Interviewer: How does a binder grip a helical surface where greasy side chains lie among small hydroxyl groups, with charges at the edges? That is the problem on this HPt domain-containing protein from Telmatospirillum siberiense.

The target sequence: MMKVGQMTSWNSEKILDPGPLTEAFGSIDADARKTLELFLTSTRPLLGALQMKLLTGDLSGAAAAAHSAKGAANVTGAFRLGSLCAEICTLLRQGDGERAQALAIGLPDAFAEVQEAIRRL

The starting design, a 93-residue minibinder: SPARAAAIKRELKGHELYVQFMQIMEREGADALERFIDEAVDAARDDDDLEEIEKLLRDLRVLVSSSVKSPEDRERLLRKLDEAIEEIERRRA

Computed backbone of the complex, before any changes:
């Protein structure tokens, strides 16, 4: 079966699932919101660095950045961004820097979607 | 679940430190990381700060040990971190 977006399966994930944080904190309370703010402020520069590492050919550094961004996104419920970072990391481990760079073009929009989703909580 | 909340907070704090470490090392390298270490030690004011700063320094030590490729920079930074950790331990005693 051809899935919609076999090459774009990451974009079928939820932008932000509140489940992980509501299970952890009980609600999206002040503590959960502080945790989300930490996620946003640390991840934004990491994604910029990821894009720069791809542009300069530092594929191992890019893979490490993608892996870290994936982990942070997944613990906060930002599964779409997490899935995009996971796919980029997979392509980099396969040595496919060109496809990884093509996917990375979507990182700013994916991050902005997470920011907007957090704001609406 | 307080345990899950603590785990998420711990993960994101480690993520934040990794990002800070990466940015510092890429911009100016070992000199800048030494300044970051000095600033962290200088920022510690009370017992809660000292405990938090000690944890930060020990986590940073792991990052330096595993991720700084230059043997000379790595040895220099580990020595700096060990000195900083010892200073924090003395102030906590």

Designer: All structures and outcomes here are a model's predictions, unconfirmed by experiment. The binder lays its first helix across the site. Its Leu12 sits in a largely nonpolar patch formed by the target's Thr35, Leu38, Phe39, Ala72, Val75 and Thr76, while its His15 hydrogen-bonds to the target's Ser42, Thr43 and Ser68. Each candidate carries mutations in the binder and is compared with the template, the best design so far.

Interviewer: What happens with isoleucine in place of Leu12 and arginine in place of Tyr18?

Designer: The model finds this candidate more likely to bind, so it becomes the template. Ile12 meets the same patch as leucine, while Arg18 gives up tyrosine's packing against target Leu46 and only grazes Ser68. Isoleucine branches closer to the backbone and may fit the patch better, but the two effects can't be separated.

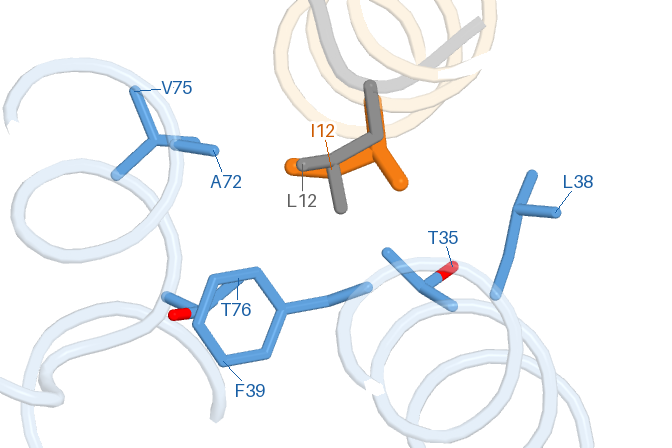
Isoleucine (orange) in place of Leu12 (gray), with target Thr35, Leu38, Phe39, Ala72, Val75 and Thr76 in blue. In every panel, a dashed line is a polar contact in that particular model; only those that persist from model to model count as bonds in the text.

Interviewer: And proline in place of Glu16, with histidine in place of Arg18?

Designer: Binding is predicted to be far less likely. In the template, Glu16 rests against target Leu38 and Ser42, but the candidate has no reliable placement to compare. Proline lacks the backbone hydrogen a helix needs, so it may distort the binding helix.

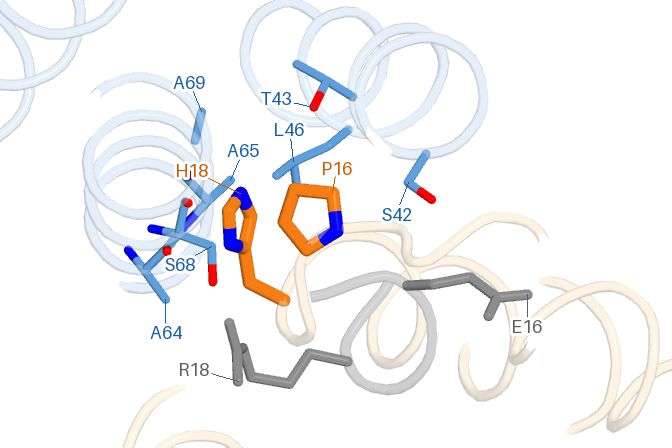
Proline in place of Glu16 and histidine in place of Arg18, overlaid on the template's pose near target Ser42, Leu46 and Ser68.

Interviewer: What about arginine in place of Ala5 and phenylalanine in place of Arg18?

Designer: That is more likely to bind, by the model, and both mutations carry forward. Arg5 lies against target Ala24 and Phe25, as alanine does. Phe18 covers target Leu46, Ala64, Ala65 and Ser68, a mostly nonpolar surface that plausibly suits a ring better than a charge. The binder's His15 also gains hydrogen bonds to the side chain and backbone of target Ser68.

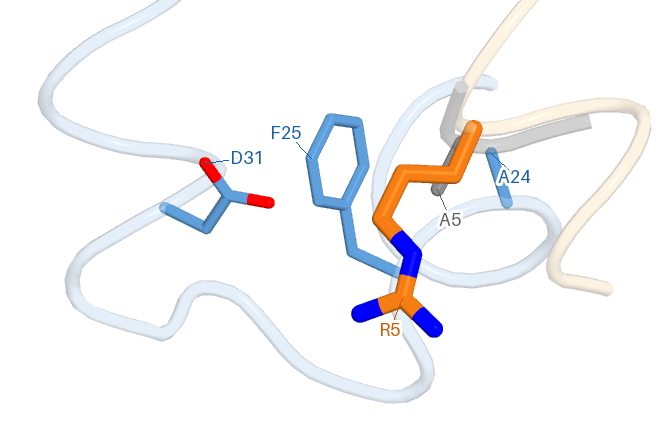
Arginine in place of Ala5, beside target Ala24, Phe25 and Asp31.

Interviewer: How does asparagine in place of His15 fare, with glutamine in place of Ser67?

Designer: The model makes binding less likely. Asn15 still hydrogen-bonds to target Thr43 and Ser68, but loses the Ser68 backbone bond and the contact with Ala72. On the binder's third helix, Gln67 lacks serine's hydrogen bonds to target Lys53 and Asp58. Either loss could matter.

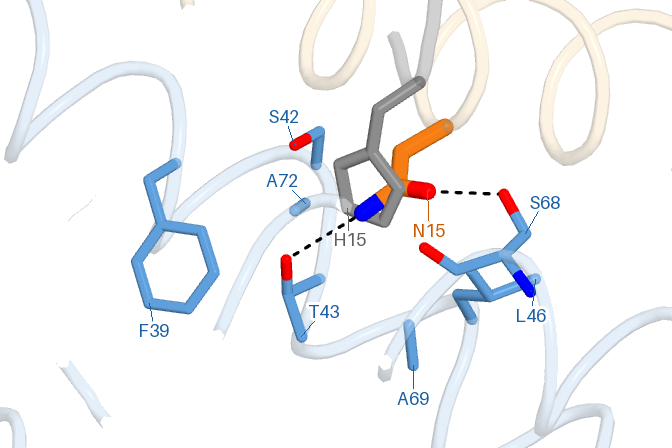
Asparagine in place of His15, among target Ser42, Thr43, Leu46, Ser68 and Ala72.

Interviewer: Suppose asparagine in place of His15 comes with methionine in place of Ser1?

Designer: Then the candidate is far less likely to bind, by the model. Met1 touches target Ala24 without serine's backbone hydrogen bonds to Glu23 and Ala24, and Asn15 hydrogen-bonds only to target Thr43. Both asparagine candidates fall behind, which suggests that histidine's ring bridges this polar spot better.

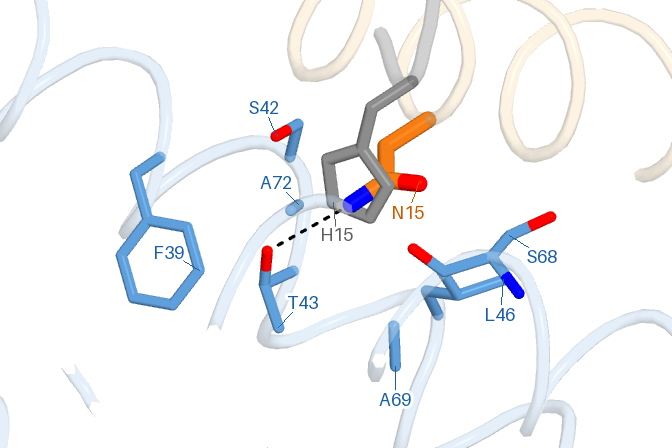
Asparagine in place of His15, with target Ser42, Thr43, Leu46 and Ser68.

Interviewer: What of arginine in place of Lys9 and leucine in place of Glu16?

Designer: The predicted chance of binding falls sharply. The binder adopts a different pose, with Leu16 on much of the patch that Ile12 fills in the template. Arg9 reaches the backbone of target Ala24 and lacks lysine's salt bridge to target Asp31. An extra greasy residue may draw the helix out of register.

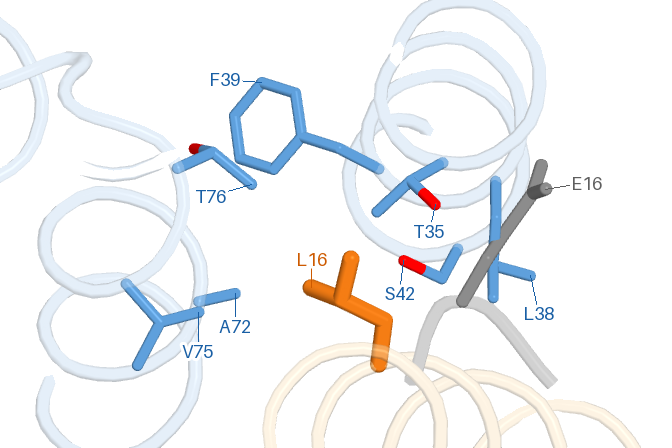
Leucine in place of Glu16, with the template overlaid on the new pose, near target Leu38, Phe39, Ala72 and Val75.

Interviewer: And alanine in place of Arg5, plus glutamate in place of Met22?

Designer: Less likely to bind, the model says. Ala5 keeps the same target neighbours. Glu22 trades methionine's packing against target Leu46 and Ala49 for a salt bridge with Lys53, while the binder's Ser67 loses its hydrogen bond to that lysine. The new charge pair may not repay what it displaces.

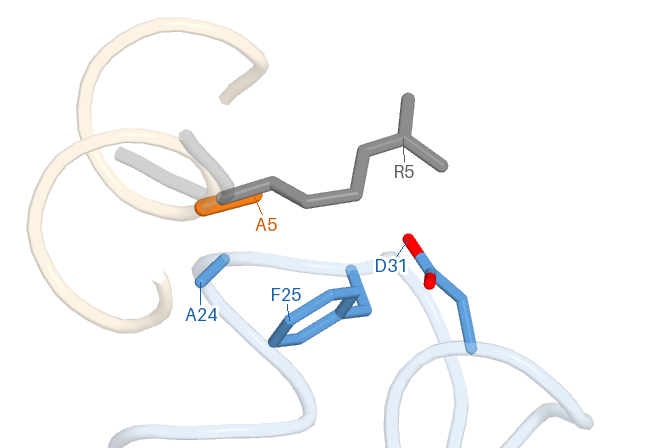
Alanine in place of Arg5, beside target Ala24, Phe25 and Asp31.

Interviewer: How about leucine in place of Lys9 and arginine in place of Phe18?

Designer: By the model, binding becomes much less likely. Leu9 still touches target Phe25 but cannot pair with Asp31, and Arg18 makes no lasting contact where the ring covers target Leu46, Ala64 and Ala65. A salt bridge and nonpolar packing vanish together, so neither takes the blame alone.

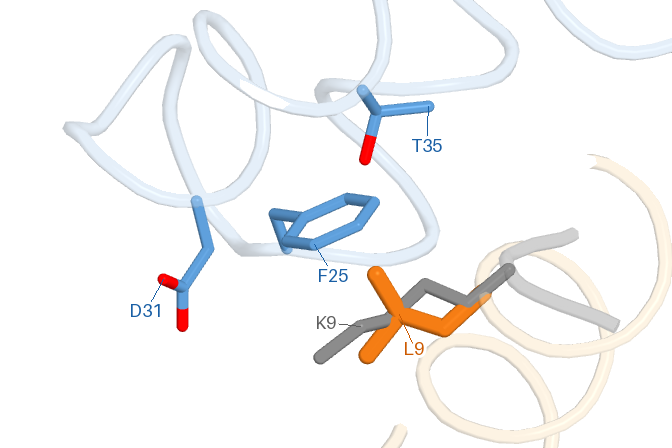
Leucine in place of Lys9, near target Phe25, Asp31 and Thr35.

Interviewer: What follows from threonine in place of Val19 and valine in place of Met22?

Designer: This candidate is predicted to be more likely to bind and becomes the template. Thr19 keeps valine's contacts with target Ser42 and Leu46, adds Pro45, and hydrogen-bonds to the Ser42 backbone. The shorter Val22 holds target Leu46 but lets go of Ala49. Threonine offers valine's shape with a hydroxyl, which may help, though the mutations arrive together.

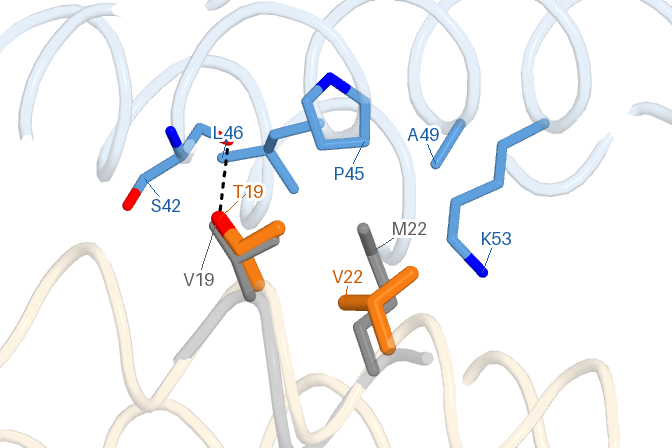
Threonine in place of Val19 and valine in place of Met22, with target Ser42, Pro45, Leu46 and Ala49.

Interviewer: And alanine in place of Arg4, with glycine in place of Ala43?

Designer: The modelled likelihood of binding is about the same, so the template stays. Ala4 touches target Ala24 just as arginine does, and position 43, on the binder's second helix, has no regular target contact either way.

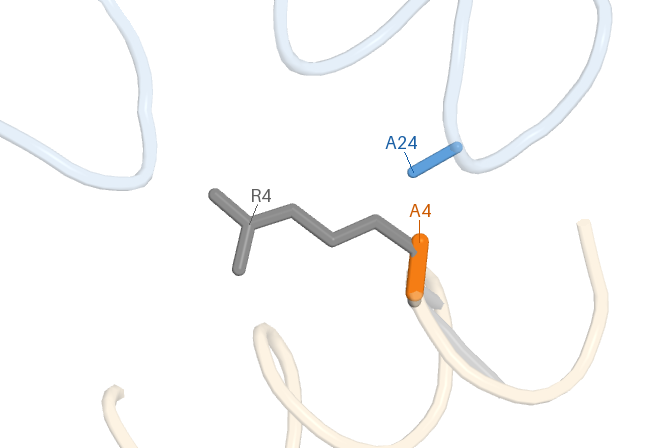
Alanine in place of Arg4, beside target Ala24.

Interviewer: What about phenylalanine in place of both Arg4 and Ile8?

Designer: The model rates that far less likely to bind. It yields no trustworthy pose, so the new contacts are unknown. In the template, Ile8 nestles against target Leu21, Phe25 and Val75, where a rigid ring may be too bulky.

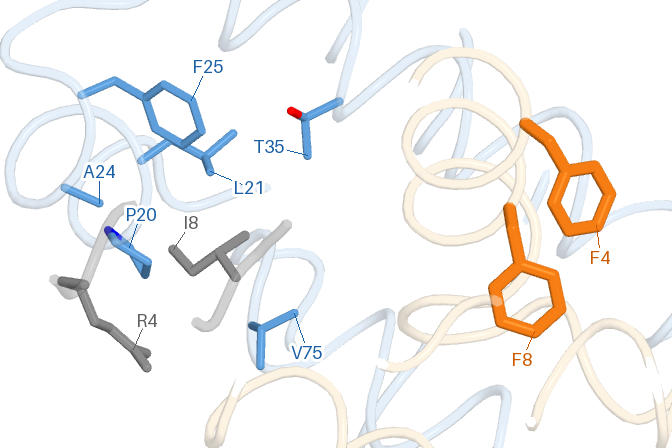
Phenylalanine in place of Arg4 and Ile8, overlaid on the template's pose near target Leu21, Ala24, Phe25 and Val75.

Interviewer: Suppose alanine in place of Arg4 accompanies alanine in place of Ser65?

Designer: The prediction is essentially unchanged, and neither is kept. Ala4 again meets target Ala24, while binder position 65 has no persistent partner before or after. Arginine's long side chain seems dispensable at position 4.

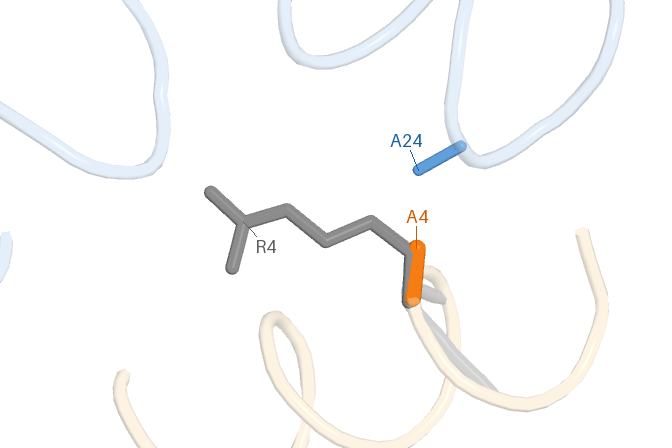
Alanine in place of Arg4, next to target Ala24.

Interviewer: And glutamate in place of the binder's Asp31, with aspartate in place of Ser70?

Designer: About as likely to bind as the template, by the model, so the template stands. Neither position, one in the second helix and one in a loop, engages the target steadily with either side chain.

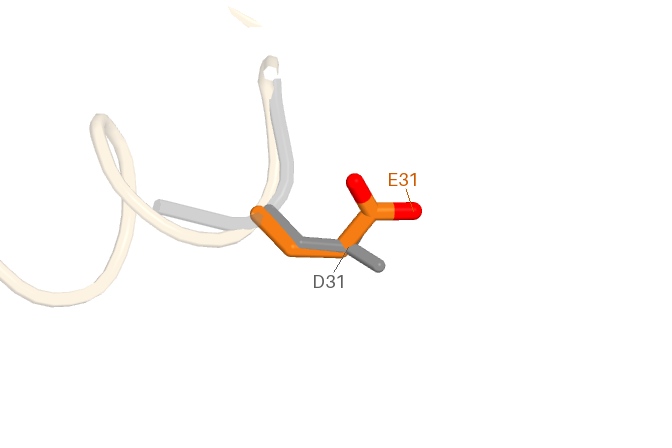
Glutamate in place of binder Asp31, with no target residue near enough to draw.

Interviewer: How do leucine in place of Ile12 and glutamate in place of Val22 fare?

Designer: They make predicted binding far less likely. Leu12 touches the same target residues as isoleucine, so its contacts explain nothing. Glu22 again leaves target Leu46 for a salt bridge with Lys53, and the binder's Ser66 loses its hydrogen bond to target Asp58. Both candidates with glutamate here fall behind, hinting that position 22 is better left nonpolar.

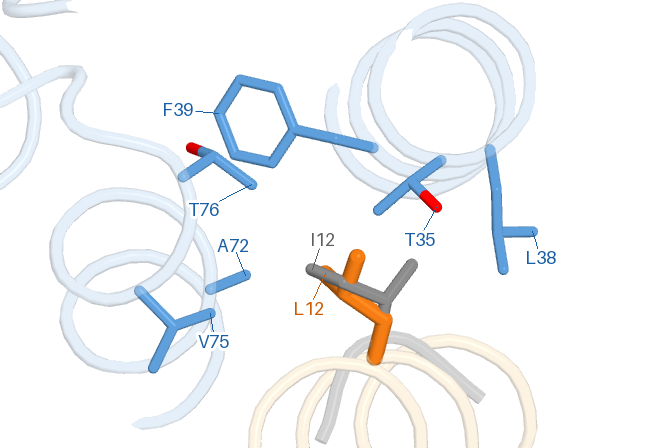
Leucine in place of Ile12, among target Thr35, Leu38, Phe39, Ala72, Val75 and Thr76.

Interviewer: What about asparagine in place of Thr19 and phenylalanine in place of Ser66?

Designer: That candidate is less likely to bind, according to the model. Asn19 moves the hydrogen bond from the backbone of target Ser42 to that of Leu46 and loses Pro45. Phe66 still touches target Ser60 but has no hydroxyl for Asp58 or the Gly61 backbone. Small hydroxyl groups may suit both positions.

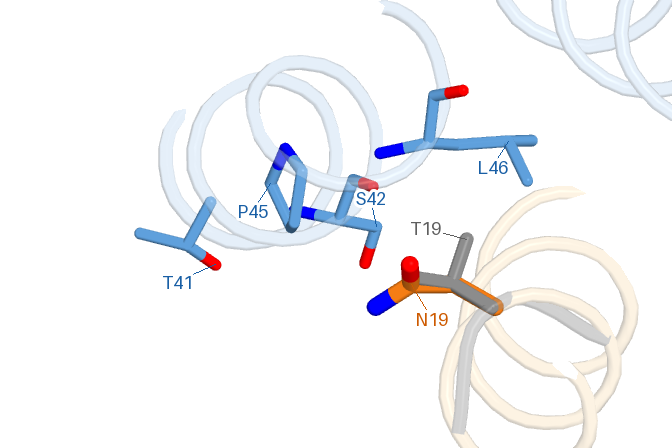
Asparagine in place of Thr19, near target Thr41, Ser42, Pro45 and Leu46.

Interviewer: And isoleucine in place of both Arg5 and Glu16?

Designer: Binding is far less likely in the model, which cannot place the binder with any certainty. The template's Arg5 lies on target Ala24 and Phe25, and its Glu16 on Leu38. Replacing both charges with greasy groups may blur which part of the helix should face the target.

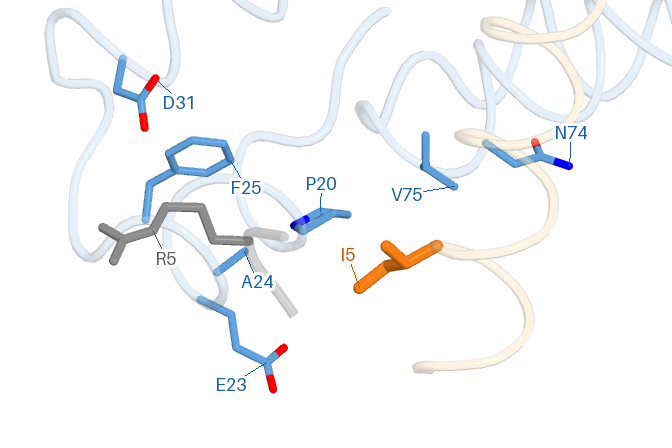
Isoleucine in place of Arg5, overlaid on the template's pose near target Ala24, Phe25 and Asp31.

Interviewer: What does valine in place of Arg4 do, with leucine in place of Glu16?

Designer: The computed chance of binding drops steeply, with no dependable pose to inspect. Since position 4 tolerates alanine, suspicion falls on losing Glu16, although valine could do its own harm. That glutamate's contact with target Leu38 hardly explains so large an effect, so its polarity may be what counts.

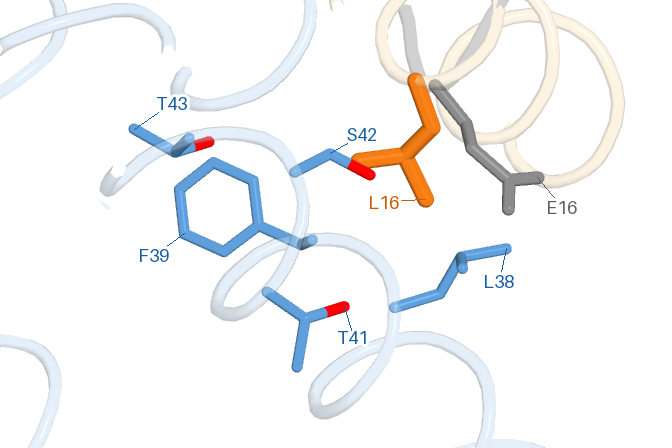
Leucine in place of Glu16, overlaid on the template's pose near target Leu38, Phe39 and Ser42.

Interviewer: How about arginine in place of Ser1 and valine in place of Ile8?

Designer: Much less likely to bind, by the model. Arg1 only brushes target Glu23 and Ala24, without the backbone hydrogen bonds. Val8 retains target Phe25 and Val75 but, being a carbon smaller, misses Leu21 and may leave that corner underfilled.

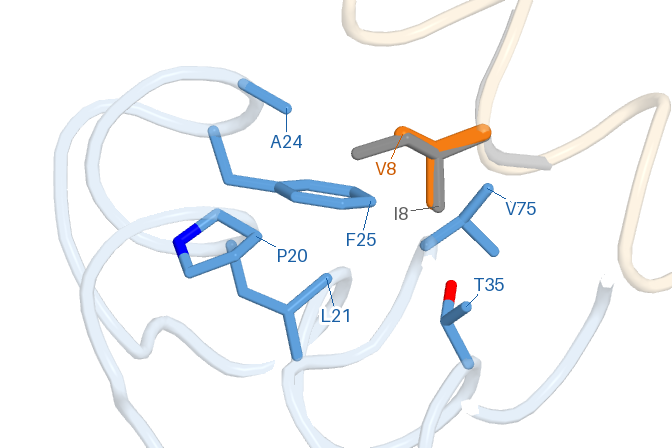
Valine in place of Ile8, with target Leu21, Phe25 and Val75.

Interviewer: And proline in place of Ser1, with glutamate in place of Asp59?

Designer: The model sees little difference in the likelihood of binding, and the template stays. Pro1 rests on target Ala24 without serine's backbone hydrogen bonds, and binder position 59 only skims target His67 either way. Those bonds therefore look dispensable, so their loss probably doesn't explain the methionine and arginine candidates at position 1.

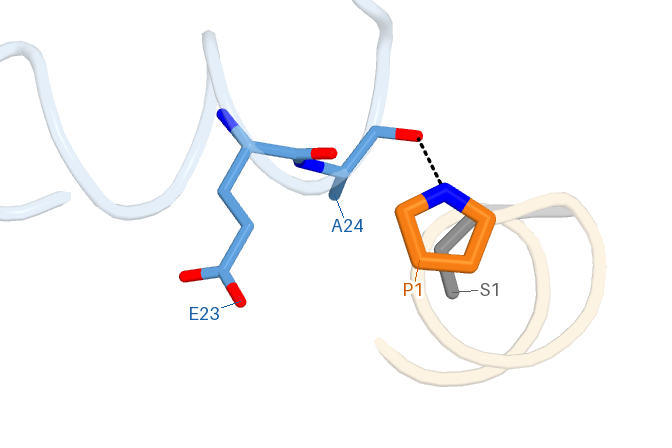
Proline in place of Ser1, beside target Glu23 and Ala24.

Interviewer: Which design comes out best overall?

Designer: The one that carries Arg5, Ile12, Phe18, Thr19 and Val22. By the model, it is far more likely to bind than the starting design, and its interface is predicted with confidence.

Its sequence: SPARRAAIKREIKGHELFTQFVQIMEREGADALERFIDEAVDAARDDDDLEEIEKLLRDLRVLVSSSVKSPEDRERLLRKLDEAIEEIERRRA

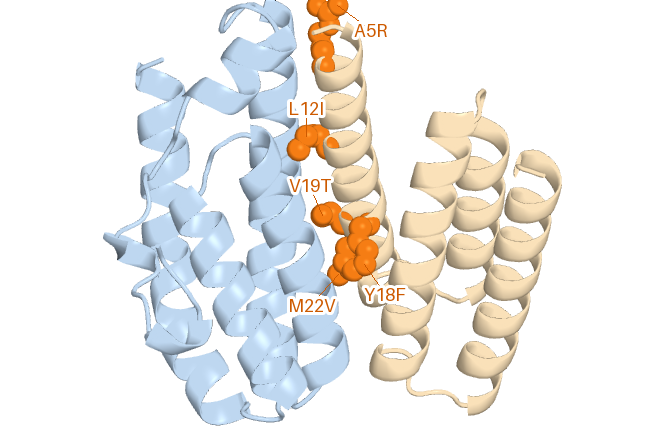
The whole final complex, with the target pale blue, the binder pale orange and side chains that differ from the start as orange spheres.

Interviewer: So what does this target want from a binder?

Designer: Because the mutations come in pairs, each preference is an inference. The predictions favor a first helix with closely fitted nonpolar side chains: isoleucine at 8 against target Leu21, Phe25 and Val75, isoleucine at 12 in the patch around target Phe39, phenylalanine at 18 over target Leu46, Ala64 and Ala65, and a nonpolar residue such as valine at 22.

Among these, they favor well-placed polar groups: Lys9 pairing with target Asp31, His15 bridging target Thr43 and Ser68, and Thr19 reaching the backbone of target Ser42. On the third helix, they favor the small hydroxyl side chains of Ser66 and Ser67, which between them engage target Lys53, Asp58 and Gly61. Binder Arg5, over target Ala24 and Phe25, may also help, whereas position 4 accepts alanine and position 1 accepts proline.

The predictions disfavor candidates with proline or a greasy residue in place of Glu16, a larger or smaller residue at 8, asparagine at 15, or glutamate at 22, even though that glutamate makes a salt bridge.